# Mutating a minibinder against a Nostoc DUF4440 protein

The target is a DUF4440 domain-containing protein from an unclassified Nostoc.

Target sequence: MKKSNIALTTLLTASIFIHAGMAKANIQSDRQEILQKLDWMSKGCNAGNIKQCYAYCANDFQEIQVDGKVLILKESIKNIKQFYQQVSKYRFREEVIRVNVDGNLAGVVGVAYSESVIGNKRIYRQTPYEDLWEKTNKGWLLISRSWYQGNDNEVAIGR

Starting binder: MSKKDLDKLSDEELLELYAEALEGGKDFETLFDIKFALFARAYKEFEKENGGTDDPEVRQEAFREKRRELFKLIAKAMRKVKKKKDDDDDD

Here is the predicted structure of the unmutated complex.
Amino acid sequence: MKKSNIALTTLLTASIFIHAGMAKANIQSDRQEILQKLDWMSKGCNAGNIKQCYAYCANDFQEIQVDGKVLILKESIKNIKQFYQQVSKYRFREEVIRVNVDGNLAGVVGVAYSESVIGNKRIYRQTPYEDLWEKTNKGWLLISRSWYQGNDNEVAIGR
Amino acid sequence: MSKKDLDKLSDEELLELYAEALEGGKDFETLFDIKFALFARAYKEFEKENGGTDDPEVRQEAFREKRRELFKLIAKAMRKVKKKKDDDDDD
Repeated sequence: MKKSNIALTTLLTASIFIHAGMAKANIQSDRQEILQKLDWMSKGCNAGNIKQCYAYCANDFQEIQVDGKVLILKESIKNIKQFYQQVSKYRFREEVIRVNVDGNLAGVVGVAYSESVIGNKRIYRQTPYEDLWEKTNKGWLLISRSWYQGNDNEVAIGR
Repeated sequence: MSKKDLDKLSDEELLELYAEALEGGKDFETLFDIKFALFARAYKEFEKENGGTDDPEVRQEAFREKRRELFKLIAKAMRKVKKKKDDDDDD
């Protein structure tokens, strides 16, 4: 039966390629989920929307500062609330360099770019970071972000 | 440094390599590769030891303590590198 043989051959071939493609698509799907969640949170941070900025942080999320100081999620949120009260203009974005997925654990390395106006000063920051992400029953969640020493440029406004 | 090379190192050797890379001013992608190798290995080891559970949240909670221990060891390595630099600067 010609259609049955074509469908059976396609099903068998598609099953083999579907398994290889599903494994590749699962890694690509994991990467896409992480990148989409990062982009969503990044847009929240840019807009001063704290709920969105931390939307996919695990409850035990930890932020590791450049000096090695560790903040729990509650402390990170407190700090950014205070920062938003001080800033008159803020822009934030990230560039992802690499995503490594290894089962239910993933790492992200990238660079955060920000522009902040505080008083009469405009501050441009470029700060490398790395993330650890874990896949849970709620999907991928951010469990830690570590900051590395980056570059700051400060310009006096109206001078 | 390749994943293959990092997989040959023990956890202590990875922590020493991380501290040396940090002291030597290696780029953050190199620091990431070392740190991720350490955490990925620790996660896989916990999955093997606790692999009888299908609940991802139970596994996440079991791994949380190991993760905290690894961050403590990384922080200790960072302090050791800073202390070594301060002592060398006195020379």

All structures and outcomes here are computed predictions, untested by experiment.

1. Would R64K in the binder be a gain or a loss for binding? Neither, as predicted. In the binder's fourth helix, R64 forms a salt bridge with the target's D60. The shorter lysine still touches D60 but loses the bridge, which suggests that this pairing is dispensable. The starting binder remains the best design so far.

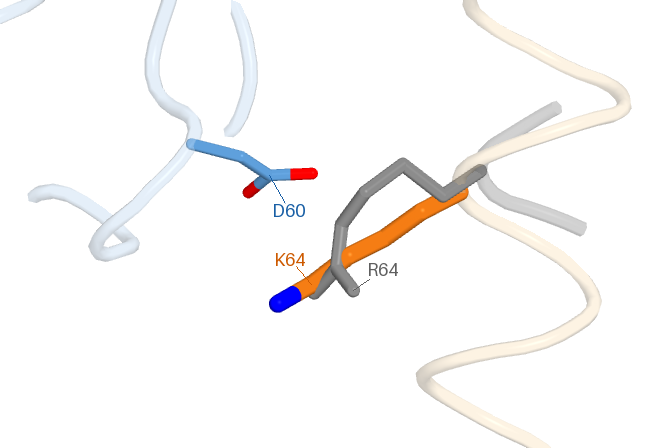
R64K beside the target's D60, with the old side chain gray, the new one orange and target residues blue. Throughout, dashed lines are the polar contacts of just the one model drawn; the description keeps to bonds found in a majority of the models.

2. Would ordering K35V with F36M give me a better binder? No, a predicted equivalent. In the third helix, valine gives up K35's salt bridge to the target's E130 and hydrogen bond to S146. Methionine only grazes the target surface around N100 and G107 that F36 covered. New contacts elsewhere, including binder L22 against target Y148, may compensate. Neither mutation is kept.

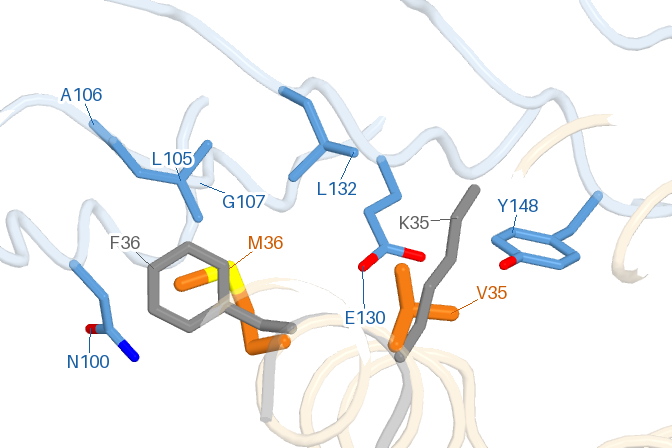
K35V and F36M near the target's N100, G107, E130 and L132.

3. Would M78K tighten or loosen the grip on the target? Tighten it, by prediction. The methionine, in the fourth helix, has no consistent contact. Lysine lies against the target's I64, G68 and Y148 and hydrogen-bonds to S146 and the backbone of Q65 and W147. This site seems suited to a greasy stem tipped with a hydrogen-bond donor. M78K joins the best design so far.

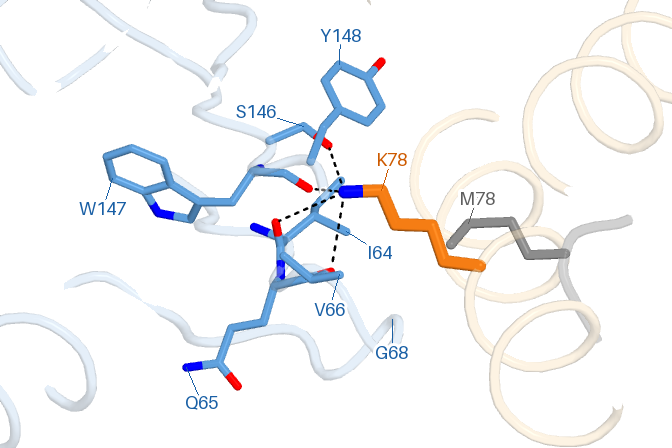
M78K among the target's I64, Q65, G68, S146, W147 and Y148.

4. True or false: F36W strengthens binding. False; predicted binding is essentially unchanged. Tryptophan covers the same target residues as phenylalanine: N100, D102, L105, A106, G107 and L132. The patch apparently accepts either ring, and F36 stays for now.

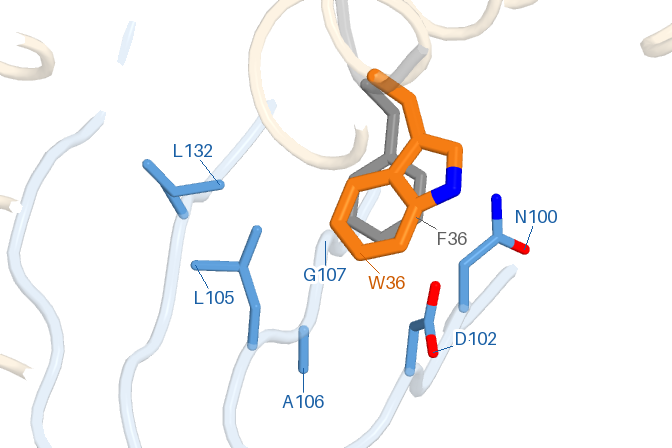
F36W over the target's N100, D102, L105–G107 and L132.

5. Would L31Q hurt how this binder sticks? Yes, it is predicted to hurt badly. Both side chains reach from the third helix to the target's Y148, so the contacts alone explain little. A polar amide probably makes a poorer partner for that ring than leucine does. L31 stays.

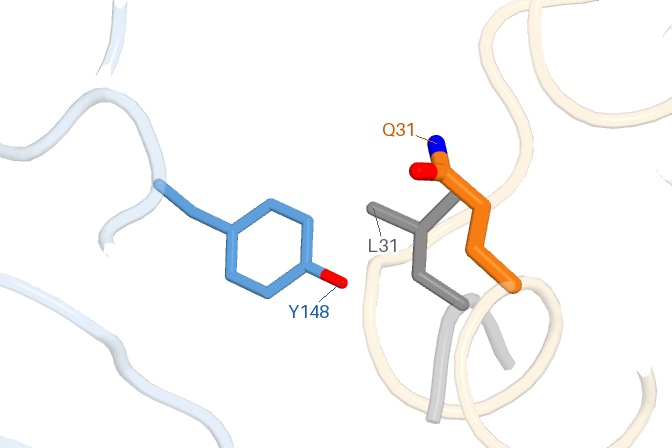
L31Q beside the target's Y148.

6. Would Y18H, F32I and P56G together be a gain or a loss? A large predicted loss. Histidine drops the hydrogen bond from Y18, in the second helix, to the target's Y148. Isoleucine at 32 keeps the target's V109 and E130 and adds Y148, but no longer reaches R98, N100 or G107. Glycine loses P56's contact with the target's T136 and N137. The blame cannot be divided, and all three are dropped.

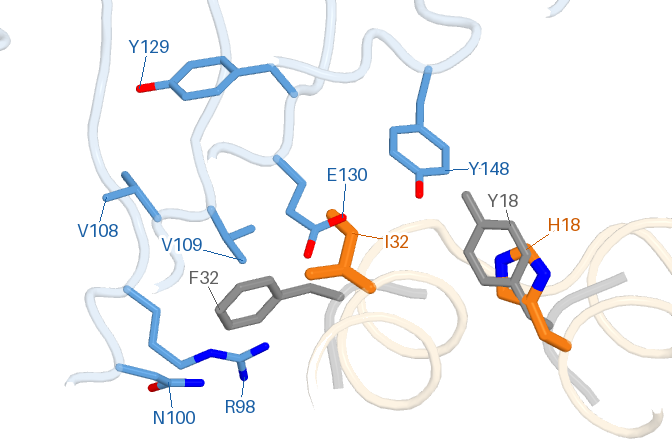
F32I and Y18H near the target's R98, N100, V109, E130 and Y148.

7. Would ordering K78R improve on the binder I have now? No, it is expected to bind worse. Arginine retains lysine's packing and backbone hydrogen bonds, but bonds to the target's Y148 in place of S146. Binder L22 also loses touch with Y148. The bulkier tip may fit less well despite carrying the same charge, so K78 stays.

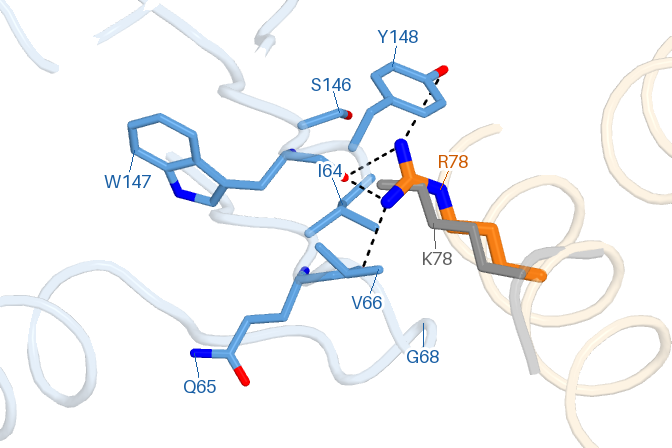
K78R among the target's I64, Q65, S146, W147 and Y148.

8. Would P56Y tighten or loosen the grip? Likely neither, in the prediction. Proline, in the fourth helix, touches the target's T136 and N137, while tyrosine touches only N137. A large ring seems to add nothing beside this polar loop, and it is not kept.

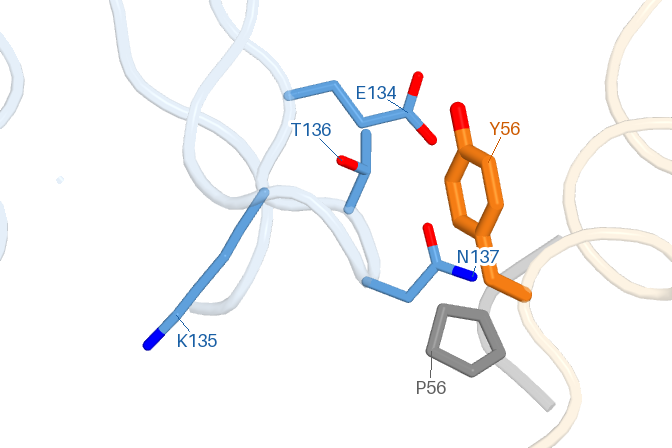
P56Y near the target's T136 and N137.

9. True or false: F71L strengthens binding. True, predicted binding improves. In the fourth helix, F71 contacts the target's Q62, I64, L132, I143 and S144; leucine keeps just I64 and S144. Lost contacts do not explain a gain, though a smaller hydrophobic side chain might let the helix settle more comfortably. F71L is carried forward.

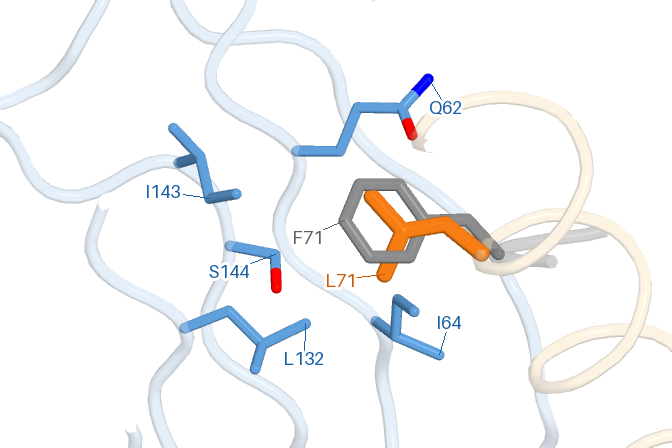
F71L near the target's Q62, I64, L132, I143 and S144.

10. Would F36L hurt binding? Yes, the predicted damage is large. Leucine retains the target's N100 but leaves D102, L105, A106 and G107. Lost coverage cannot be the whole reason, since methionine also made little contact and was tolerated alongside K35V in an earlier design. Branched leucine may adapt less well than a flat ring or flexible chain. The mutation is discarded.

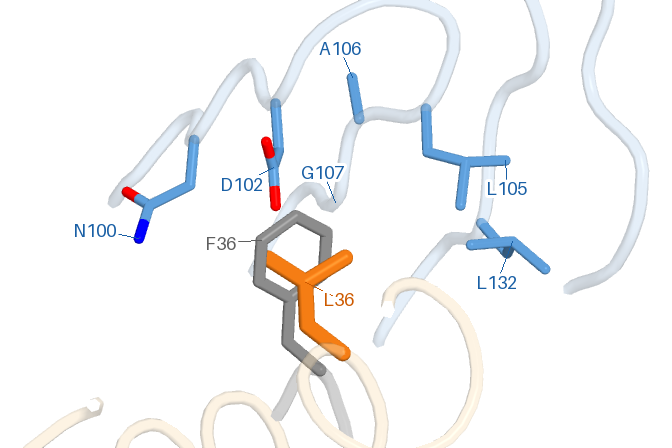
F36L over the target's N100, D102 and L105–G107.

11. Would K35H with F36W be a gain or a loss? A predicted gain. Histidine replaces the salt bridge to the target's E130 with a hydrogen bond and also lies against L132. Tryptophan covers the same patch as F36 and restores contact with L132, which had lapsed with F71L. F36W alone was neutral earlier, but this candidate cannot separate histidine's effect from that of the combination. Both enter the best design so far.

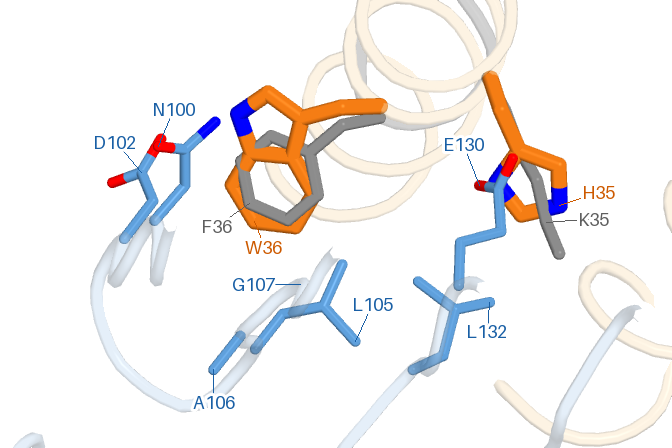
K35H and F36W near the target's N100, L105, E130 and L132.

12. Would ordering F39P get me a better binder? No, a much worse one is predicted. Proline still touches the target's L132, as phenylalanine did. However, it lacks the backbone NH that a helix needs and may distort the third helix, where E29, F32 and W36 each lose some contact with the target. F39 stays.

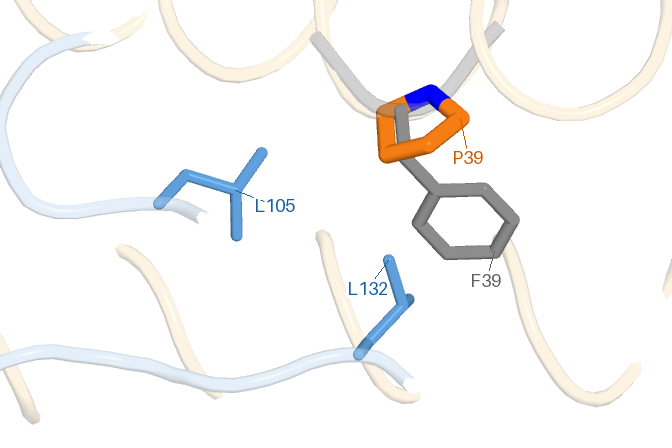
F39P beside the target's L105 and L132.

13. Would K26N, R79K and K82Y tighten or loosen the grip? Neither is expected. Binder loop position 26 has no lasting target contact either way. In the fourth helix, K79 still touches the target's G68 but loses arginine's hydrogen bond to its backbone, while Y82 rests on the target's D67, which lysine only brushed. These changes may be minor or may cancel out, and the candidate is set aside.

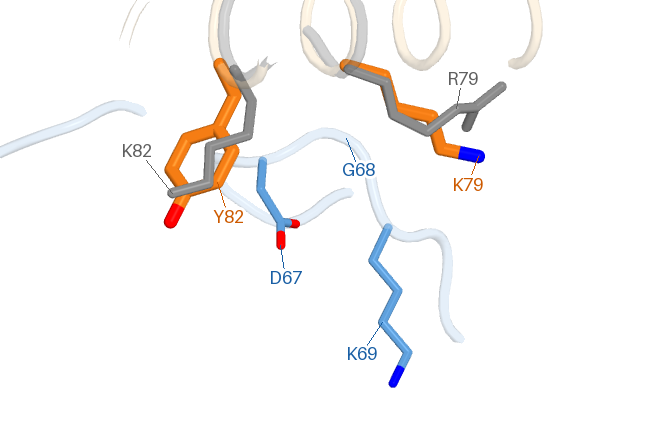
R79K and K82Y near the target's D67, G68 and K69.

14. True or false: Y18M with F32V strengthens binding. False; predicted binding gets much weaker. Methionine loses Y18's packing and hydrogen bond with the target's Y148. Valine keeps the target's V109 and E130 but falls short of R98, N100, G107 and V108. As in candidate 6, both aromatic residues go at once, so either or both could be responsible. Y18 and F32 stay.

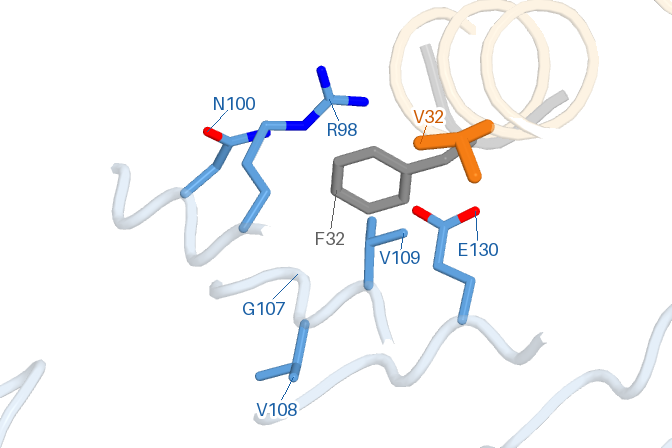
F32V over the target's R98, N100, G107–V109 and E130.

15. Would F39K with K78G hurt binding? Yes, severely, by prediction. The binder cannot be placed on the target with confidence, so its new contacts are unknown. Lysine puts a charge where F39 met the target's hydrophobic L132, and glycine removes the side chain behind K78's hydrogen bonds. Either could be costly, and neither is kept.

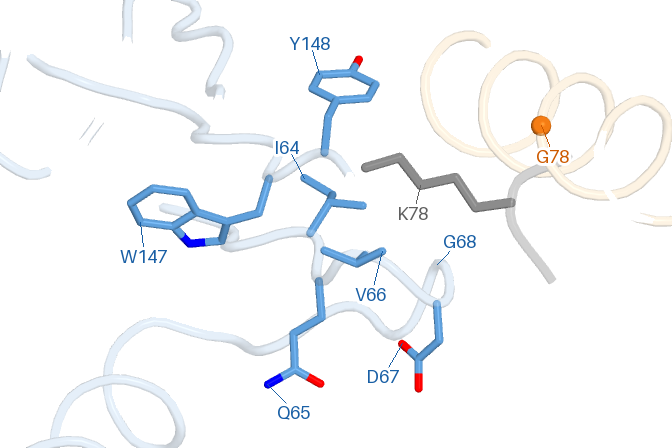
K78G near the target's I64, Q65, G68, W147 and Y148.

16. Would F28A, F46V and R79K be a gain or a loss? A gain, as computed. In the third helix, F28 lies against the target's I97, V109, V111, P128 and Y148, whereas alanine only skims V109 and P128. Position 46 has no stable target contact before or after, and K79 again loses the hydrogen bond to the target's G68. Binder Y43 and F63 gain packing with the target's E134 and I143, respectively, perhaps through a shift in seating, but the cause is unclear. All three mutations are carried forward.

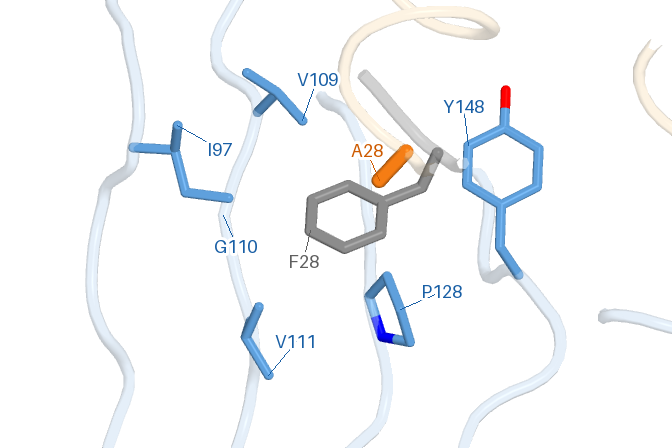
F28A near the target's I97, V109, V111, P128 and Y148.

17. Would ordering K26N alone give me a better binder? No, an equivalent one is predicted. Neither lysine nor asparagine in this binder loop holds a contact with the target, which probably explains the indifference. K26 stays.

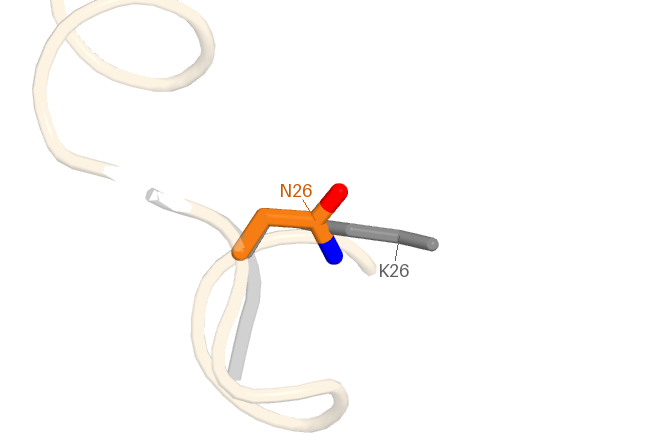
K26N, with no target residue close enough to be drawn.

18. Would H35V tighten or loosen the grip? Probably neither, as modelled. Valine still touches the target's E130 but loses histidine's hydrogen bond to it and the contact with L132. As in candidate 2, a polar bond from this position appears optional. H35 stays.

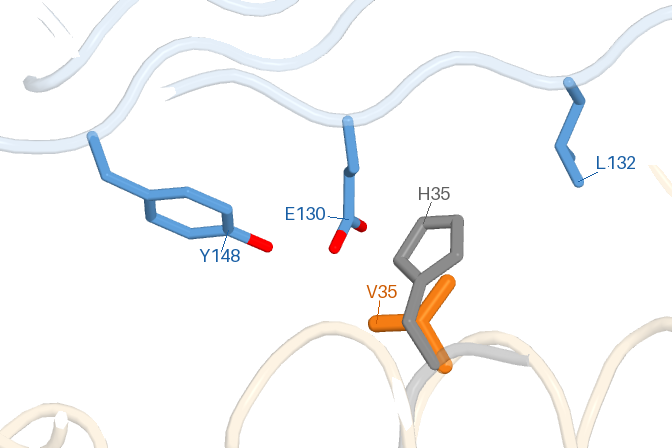
H35V near the target's E130, L132 and Y148.

The best design overall is candidate 16, which carries F28A, K35H, F36W, F46V, F71L, M78K and R79K. It has a confidently modelled interface and is predicted to bind far better than the starting binder.

Final binder: MSKKDLDKLSDEELLELYAEALEGGKDAETLFDIHWALFARAYKEVEKENGGTDDPEVRQEAFREKRRELLKLIAKAKKKVKKKKDDDDDD

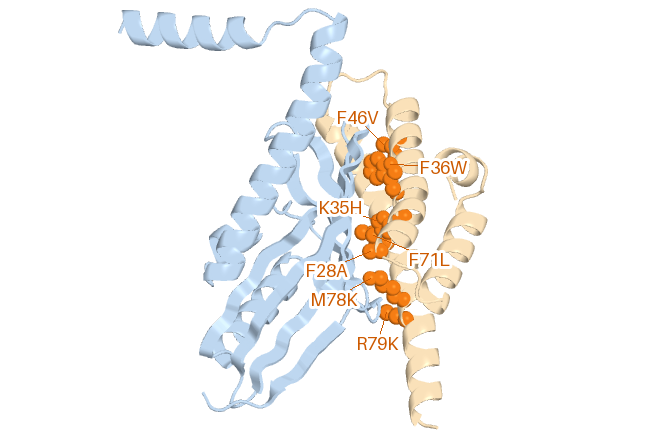
The final complex, with the target pale blue, the binder pale orange and side chains that differ from the start as orange spheres.

What does this target want from a binder? The predictions favor hydrophobic side chains laid across its strands by the binder's third and fourth helices. Binder position 31 favors leucine against the target's Y148, and 36 takes phenylalanine or tryptophan over N100 and L105–G107. F39 against the target's L132 is worth keeping, as are Y18 at Y148 and F32 around V109, though the last two were only tested together. On the fourth helix, the predictions favor leucine over phenylalanine at 71, beside the target's I64, and lysine at 78, bonding to S146 and the nearby backbone.

Binder positions 26, 35, 56 and 64 tolerate some change, and 28 needs no large ring in the final design. The predictions argue against glutamine at 31, leucine at 36, proline at 39, arginine at 78, removing the aromatic residues at 18 and 32 together, and pairing F39K with K78G.